Client: The target is the acid stress-induced BolA-like protein IbaG/YrbA from Permianibacter, and the site spans a helical stretch, a strand and nearby loops. Its sequence is: MAISVEALQQRVQQAFPGDSVNATGDGYHFQLTVVSERFDGLRTVQRQQKVYAIVNDWIANGELHALTMKTLTPSEAAS

The binder is an antibody Fv, with heavy (HC) and light (LC) chains each numbered sequentially. It starts as: VH: QVQLKESGPGLVAPSQSLSITCTVSGFSLTSSHIHWVRQPPGKGLEWLGVIYAGGNTAYNSALMSRVSISKDNSKSQVFLKMKSLQTDDTAMYYCARVPVTVGPQFVKFFYWGQGTSVTVSS VL: QAVVTQESALTTSPGETVTLTCRSSTGTAAALEYANWVQEKPDHLFTGLIGGASNRIPGVPARFSGSLIGDKAALTITGAQTEDEAIYFCALDIRGEWVFGGGTKLTVL

Co-folded model of the target and the binder:
Amino acid sequence: MAISVEALQQRVQQAFPGDSVNATGDGYHFQLTVVSERFDGLRTVQRQQKVYAIVNDWIANGELHALTMKTLTPSEAAS
Amino acid sequence: QVQLKESGPGLVAPSQSLSITCTVSGFSLTSSHIHWVRQPPGKGLEWLGVIYAGGNTAYNSALMSRVSISKDNSKSQVFLKMKSLQTDDTAMYYCARVPVTVGPQFVKFFYWGQGTSVTVSS
Amino acid sequence: QAVVTQESALTTSPGETVTLTCRSSTGTAAALEYANWVQEKPDHLFTGLIGGASNRIPGVPARFSGSLIGDKAALTITGAQTEDEAIYFCALDIRGEWVFGGGTKLTVL
């Protein structure tokens, strides 16, 4: 059983309190944008690894099937 | 060294059941998904289903009444079972590994076994 | 049911660049972003090449690259070699089910 967009949104938001989190998807392919100053100084792969760690159980169980993500600092999101 | 090896019965009579074992080495079944795919003679590939690292399964909707996938993590074995075989189930049968990804994109890399031949004939 | 379409056959020569394409009858852009490419050589030897449309599986020669071109996934072999003579399948994840194309037979003369 696939996760809902709402579940993805809530779980990631809890891990990034106060940050901008936006999740969309059709139940099979999901898109996620996270804007956080915690990404400052991190390369893209490091940022993505932090997000993957939050949802790895869903990946292992097949509940999160496919995910495209944008991981931005606030300064990157403002330009 | 990552390896996947399928072992099956070779020859099965029509209406009987098929059991194939995929034995893996070089990785843990708790960190990878295992897919099953078949190729009938002279035809393309058909996805049969997957057992996820966590133990859940998903199946080809056209075959799901006849296909079952299970595993034993401690023995590094994945099992494909199909019931009610007919001659058009004759094919090469493969297991394929997809690691649970931790990379920069959510990508799926398929690592294939050598396959095992199954002929359904009286 | 979704149908995944590939060229049935292509011919190239050593050193040439050749592009194989893959599209879905449903035409969903999301499915193409997760395209996988697989090589079949005699005797039934399958080797994964590309995942996630453009990500080369570790160990795959650099002459293989994946991309999206319009409504299609593409596999490009830059500087084809005689050992690249094979059948190439694409696979798309369509609503949680993997659907393979019919395969492209590549001849390298």

Consultant: The structures here are computed, as is every verdict on whether binding strengthens, weakens or holds; nothing is measured. Initially, HC CDR2 sits by target A60 to G62, HC CDR3 reaches target Y52 and H65 to L67, and the LC covers target Y28 and H29.

Client: What does HC G54N/G103A/Q105E do? HC G54 shares a backbone hydrogen bond with target A60, HC G103 grazes target Y52, and the HC Q105 backbone bonds to that tyrosine.

Consultant: It is predicted to bind worse, so the starting design remains the baseline. No reliable bound arrangement emerges, leaving the cause open.

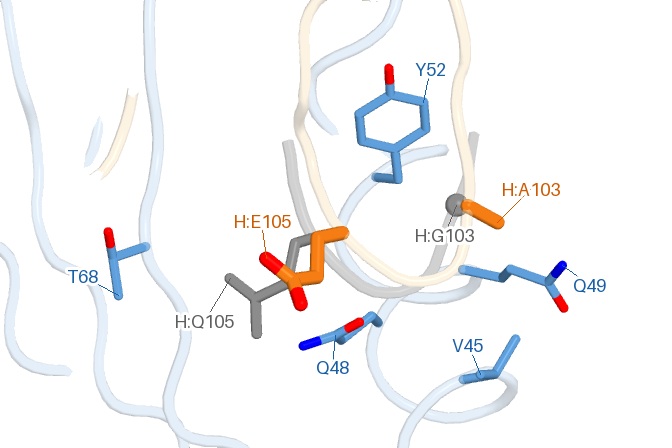
HC Q105E and G103A near target Q48, Y52 and T68, with old side chains gray, new ones orange and target residues blue. The close-ups each come from a single predicted structure, whose polar contacts are dashed; some don't hold up in repeat predictions, and the text doesn't count them.

Client: And HC A53R/F106M with LC Y34F? HC A53 touches target A60 and bonds to its backbone. HC F106 nestles among target Y52, I59 and H65 to L67. LC Y34 touches target H29 and A66 and hydrogen-bonds to T68.

Consultant: This mutant comes out ahead in the prediction and becomes the baseline. HC R53 bonds to target N56, while HC M106 adds target L64 and a backbone bond with L67. HC P104 also pairs with the target M69 backbone, though several hydrogen bonds go, including that to target T68. Flexible methionine may let the loop settle against the strand, but the credit cannot be divided.

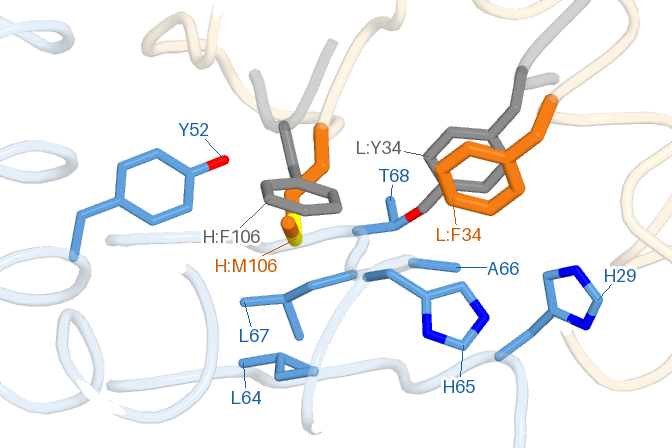
HC F106M and LC Y34F beside target H29, Y52 and L64 to T68.

Client: What about HC T101V/P104D? HC T101 has no lasting contact, and HC P104 has that backbone bond with target M69.

Consultant: The pair is predicted to be advantageous and is carried forward. HC V101 stays off the target, HC D104 keeps the bond, and HC H33 regains one to the target I59 backbone. Removing proline's ring might relax the loop, though the contacts explain little.

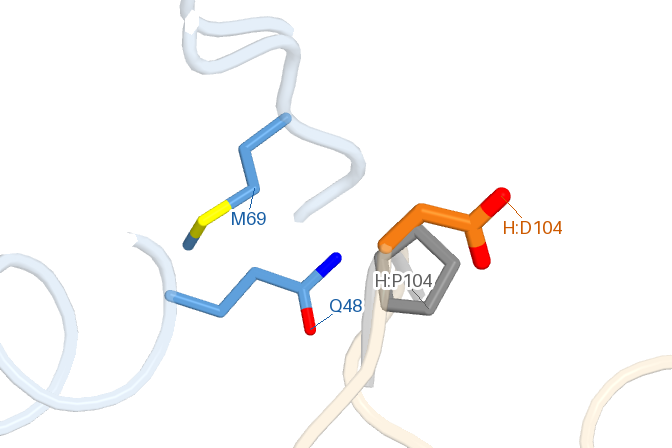
HC P104D with target Q48 and M69.

Client: How does HC G103F with LC R95L fare? The glycine backbone now bonds to target Y52, and the arginine rests on target Y28.

Consultant: It comes out behind the baseline in the prediction. Both contacts survive, but HC H33 loses its bond to target I59. The phenyl ring gains no partner, so it may restrict the loop for no return.

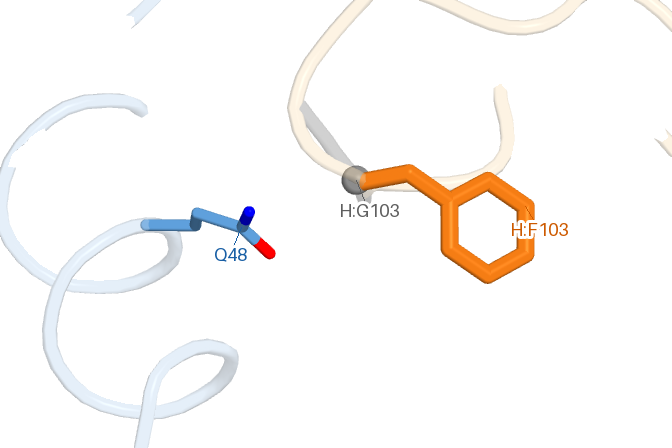
HC G103F near target Q48.

Client: And HC G54L/G55T? HC G54 bonds to the target A60 backbone, while HC G55 has no regular partner.

Consultant: Predicted binding is far worse. Yet HC L54 keeps the bond and touches target A60 and N61, and HC T55 brushes target N61. Contacts don't explain the loss; perhaps this turn needs backbone angles that glycine adopts most easily.

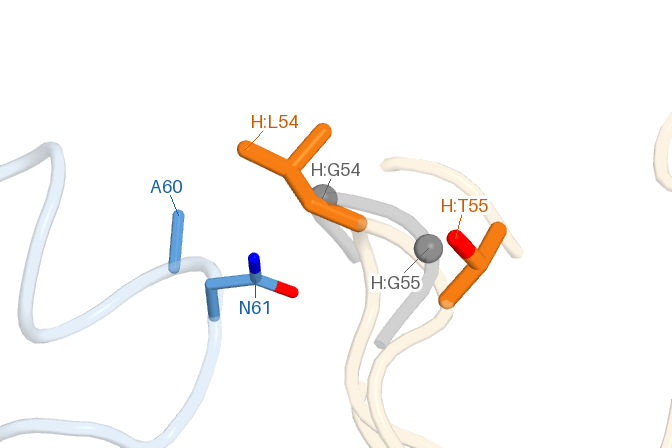
HC G54L/G55T beside target A60 and N61.

Client: What happens with HC V102I/Q105Y plus LC R95G? The old residues lie against target Y52, T68 and Y28, respectively.

Consultant: The combination is predicted to be very damaging. HC I102 adds target Q48 and Q49, but HC Y105 leaves target T68 and only skims Y52 and L67, while LC G95 scarcely reaches target Y28. Those losses plausibly outweigh the gain.

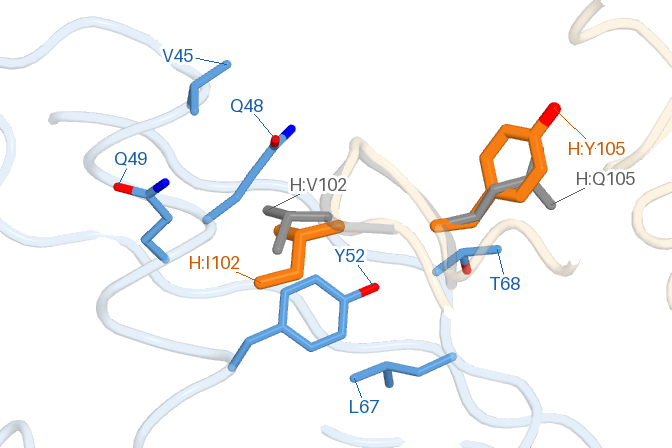
HC Q105Y and V102I among target Q48, Q49, Y52, L67 and T68.

Client: Suppose we take HC M106F with LC A30H? The methionine lies among target Y52, I59 and L64 to L67, and the alanine touches target H29.

Consultant: That mutant is predicted to bind worse. LC H30 adds target Q31, but HC F106 lacks the target L64 contact and L67 backbone bond, and HC V102 leaves target Y52. The rigid ring may fit this hollow less comfortably than methionine.

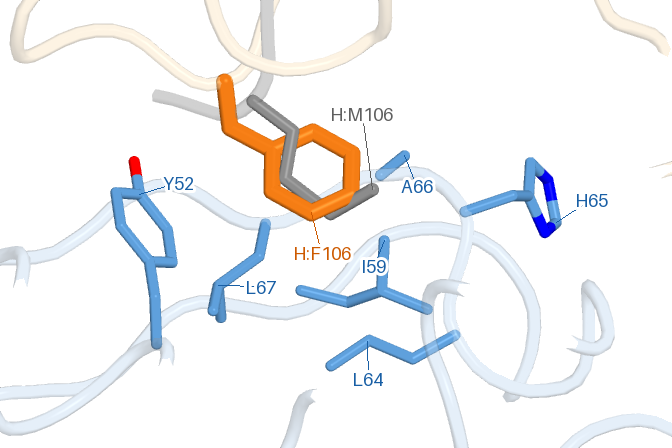
HC M106F amid target Y52, I59 and L64 to L67.

Client: What of HC G54D with LC F34L/G96T? HC G54 bonds to target A60, LC F34 covers target H29, A66 and L67, and LC G96 grazes target Y28 and H65.

Consultant: It falls far behind in the prediction. HC D54 presses against target A60 and N61, and LC T96 against target Y28 and H65, while LC L34 misses target L67. Losing two glycines or the broad aromatic face could be responsible.

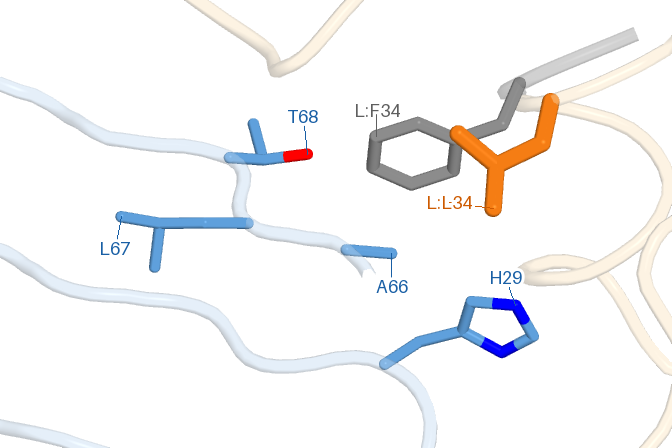
LC F34L with target H29, A66, L67 and T68.

Client: And HC D104P/M106F with LC R95G? HC D104 and M106 pair with the backbone of target M69 and L67, and LC R95 meets target Y28.

Consultant: These mutations are predicted to be damaging together. Both backbone bonds persist, so phenylalanine can allow that pairing. However, HC F106 loses target Y52 and LC G95 nearly loses target Y28, suggesting a less complete fit.

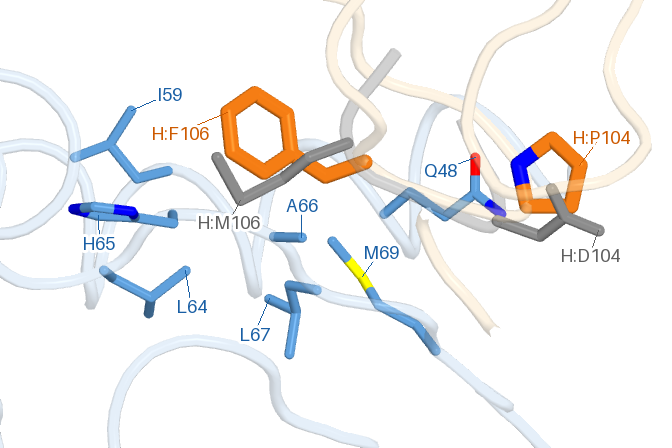
HC M106F and D104P near target I59, L64 to L67 and M69.

Client: How about HC R53A/D104Y? The arginine bonds to target N56 and touches A60; the aspartate pairs with target M69 through its backbone.

Consultant: The mutant is predicted to bind much worse. HC A53 swaps the target N56 bond for a backbone bond with A60. HC Y104 abandons target M69 for V45, Q48, Q49 and Y52. The new helix contacts apparently cannot replace the lost anchors.

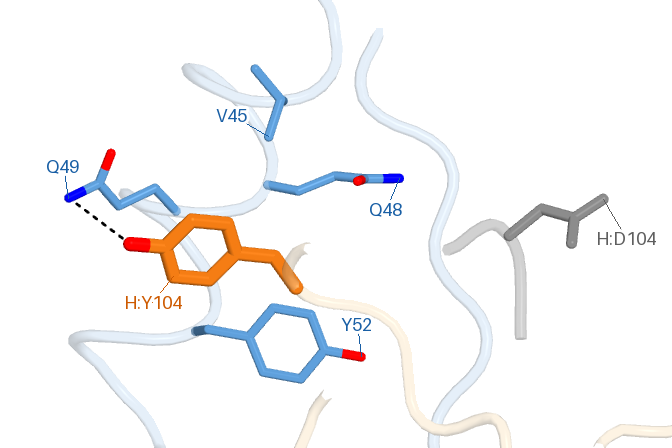
HC D104Y near target V45, Q48, Q49 and Y52, with the old binder laid onto the new pose.

Client: What follows from HC H33E with LC R95V? The histidine bonds to the target I59 backbone and touches A60, and the arginine leans on target Y28.

Consultant: They are predicted to be tolerated, with binding about level, and the baseline stays. HC E33 makes no stable contact, while LC V95 still meets target Y28. The histidine's contacts seem dispensable, at least in this pairing.

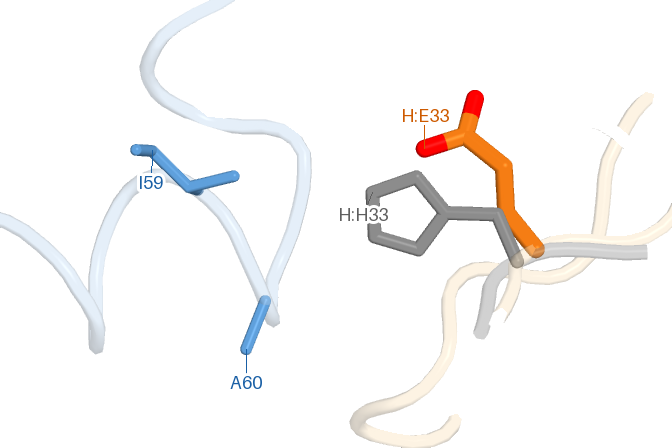
HC H33E beside target I59 and A60.

Client: And HC Y52E/R53L with LC D93N? HC Y52 covers target N61 and G62, HC R53 bonds to target N56, and LC D93 bonds to target H29 and H65.

Consultant: The prediction puts it far behind, with no trustworthy placement on the target. Removing an aromatic surface while altering charge at three interface positions may be too disruptive.

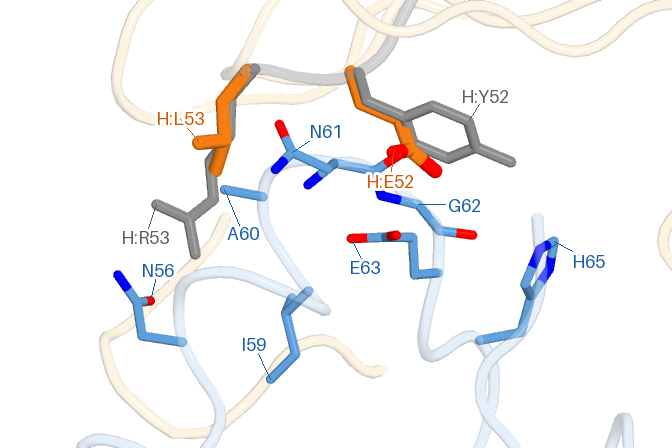
HC Y52E/R53L laid onto the earlier design's pose, near target N56, A60, N61 and G62.

Client: What about HC R53W/G54Y, where the old residues hydrogen-bond to target N56 and A60?

Consultant: It is predicted to be severely damaging, and the complex is too uncertain for reading contacts. Two adjacent bulky rings could crowd the turn.

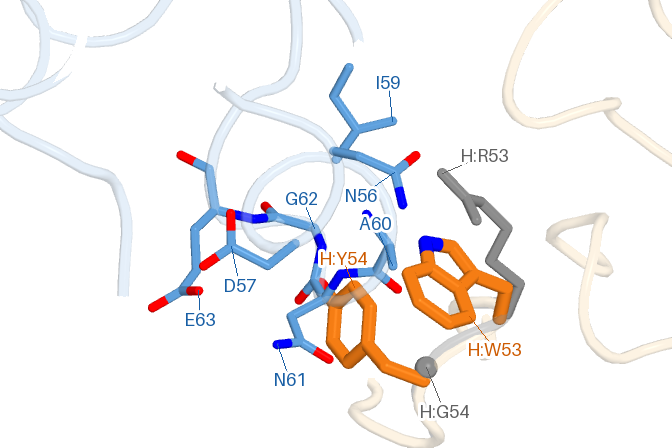
HC R53W/G54Y laid onto the earlier design's pose, near target N56, D57, A60 and N61.

Client: How does HC H33S with LC A31H compare? HC H33 engages target I59 and A60, while LC A31 just brushes target H29.

Consultant: Much worse binding is predicted. HC S33 loses its hold, LC H31 settles against target H29, and HC R53, V102 and G103 gain contacts. Since HC H33E also lost those histidine contacts without an overall penalty, their loss is an insufficient explanation; the cause is unclear.

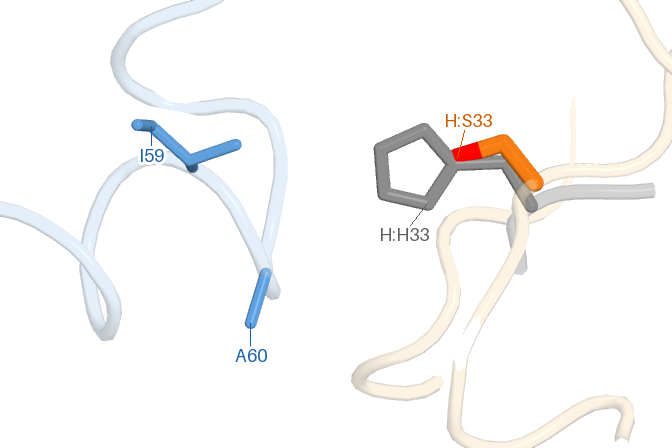
HC H33S beside target I59 and A60.

Client: And HC P99K/V102I? The proline has no persistent target contact, and the valine touches target Y52.

Consultant: This pair is predicted to bind better and joins the baseline. HC I102 spans target Q48 and Y52, while HC K99 stays off the target. The extra methyl group may improve the fit against the helix, or replacing proline may help the loop. HC V102I also appeared in a losing mutant, so it guarantees nothing.

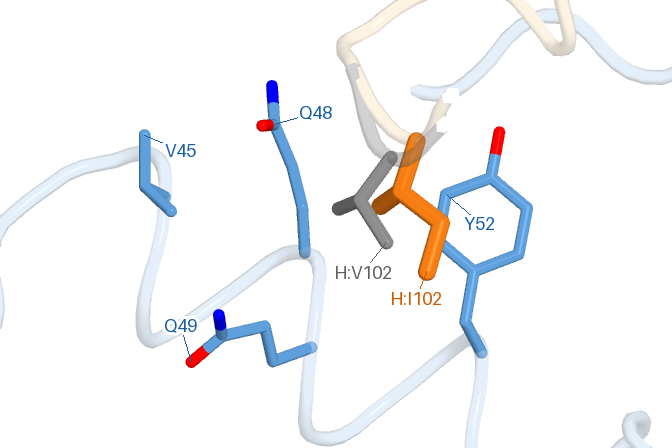
HC V102I near target V45, Q48, Q49 and Y52.

Client: What does HC R53M/G103V with LC R95V give? HC R53 bonds to target N56, the HC G103 backbone bonds to target Y52, and LC R95 touches target Y28.

Consultant: It comes out far behind the new baseline in the prediction. HC M53 retains only target A60, the HC V103 backbone switches to target Q48, and LC V95 hardly meets target Y28. HC Y52 also loses a bond to target H65. A missing polar anchor and a shifted loop are plausible causes.

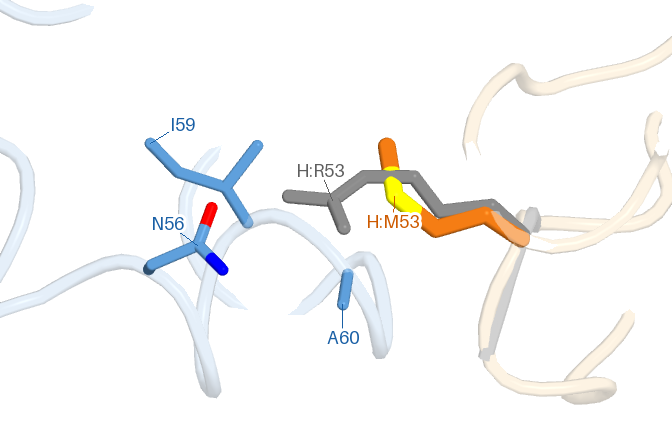
HC R53M with target N56, I59 and A60.

Client: And HC G103P with LC R95K, starting from those same contacts with target Y52 and Y28?

Consultant: That is predicted to be highly damaging. LC K95 keeps target Y28, but the HC P103 backbone bonds to target Q48 instead, and HC Y52 again loses target H65. Proline's constrained backbone is the likelier culprit, though it is not isolated.

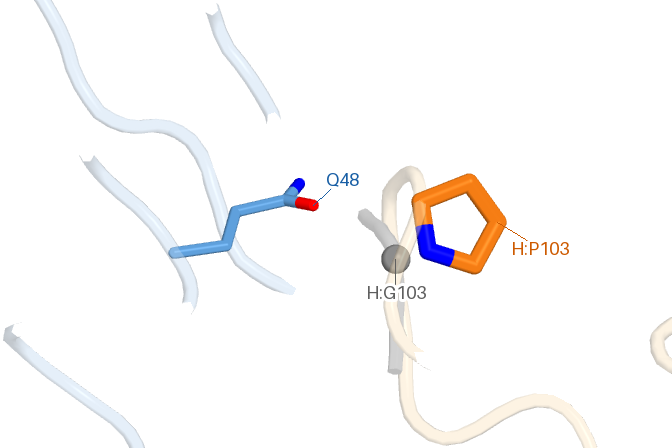
HC G103P near target Q48.

Client: Which design is best overall?

Consultant: The one carrying HC A53R/P99K/T101V/V102I/P104D/F106M and LC Y34F. It is predicted to bind far better than the start, with a confidently modelled interface: VH: QVQLKESGPGLVAPSQSLSITCTVSGFSLTSSHIHWVRQPPGKGLEWLGVIYRGGNTAYNSALMSRVSISKDNSKSQVFLKMKSLQTDDTAMYYCARVKVVIGDQMVKFFYWGQGTSVTVSS VL: QAVVTQESALTTSPGETVTLTCRSSTGTAAALEFANWVQEKPDHLFTGLIGGASNRIPGVPARFSGSLIGDKAALTITGAQTEDEAIYFCALDIRGEWVFGGGTKLTVL

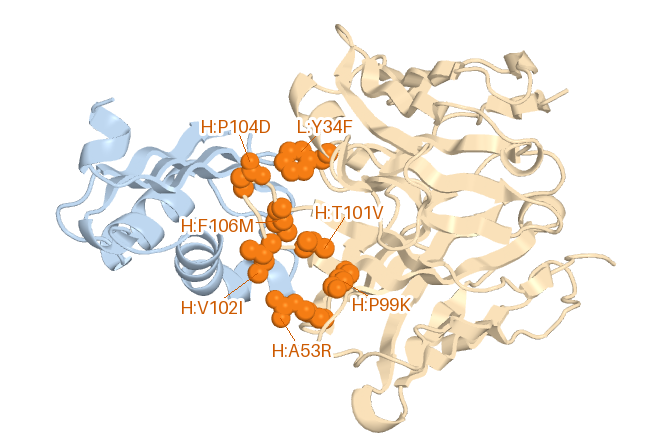
The final complex, with the target pale blue, the binder pale orange and side chains that differ from the start as orange spheres.

Client: So what does this target want from a binder?

Consultant: The predictions favor an HC CDR3 that pairs with the target strand, through backbone bonds from HC D104 and M106 to target M69 and L67. They favor flexible, hydrophobic methionine at HC 106, a branched aliphatic residue at HC 102 against target Y52, and a long hydrogen-bond donor, arginine, at HC 53 for target N56. Aromatic LC F34 covers target H29, A66 and L67, while HC Y52 and LC D93 bond to target H65. LC 95 seems to need enough side chain to reach target Y28, though not necessarily a charge.

They argue against replacing HC G54 or G103, placing large rings at HC 53 or 104, or shrinking LC 95 to glycine. These preferences are inferred from grouped mutations, and extra contacts alone often fail to improve predicted binding.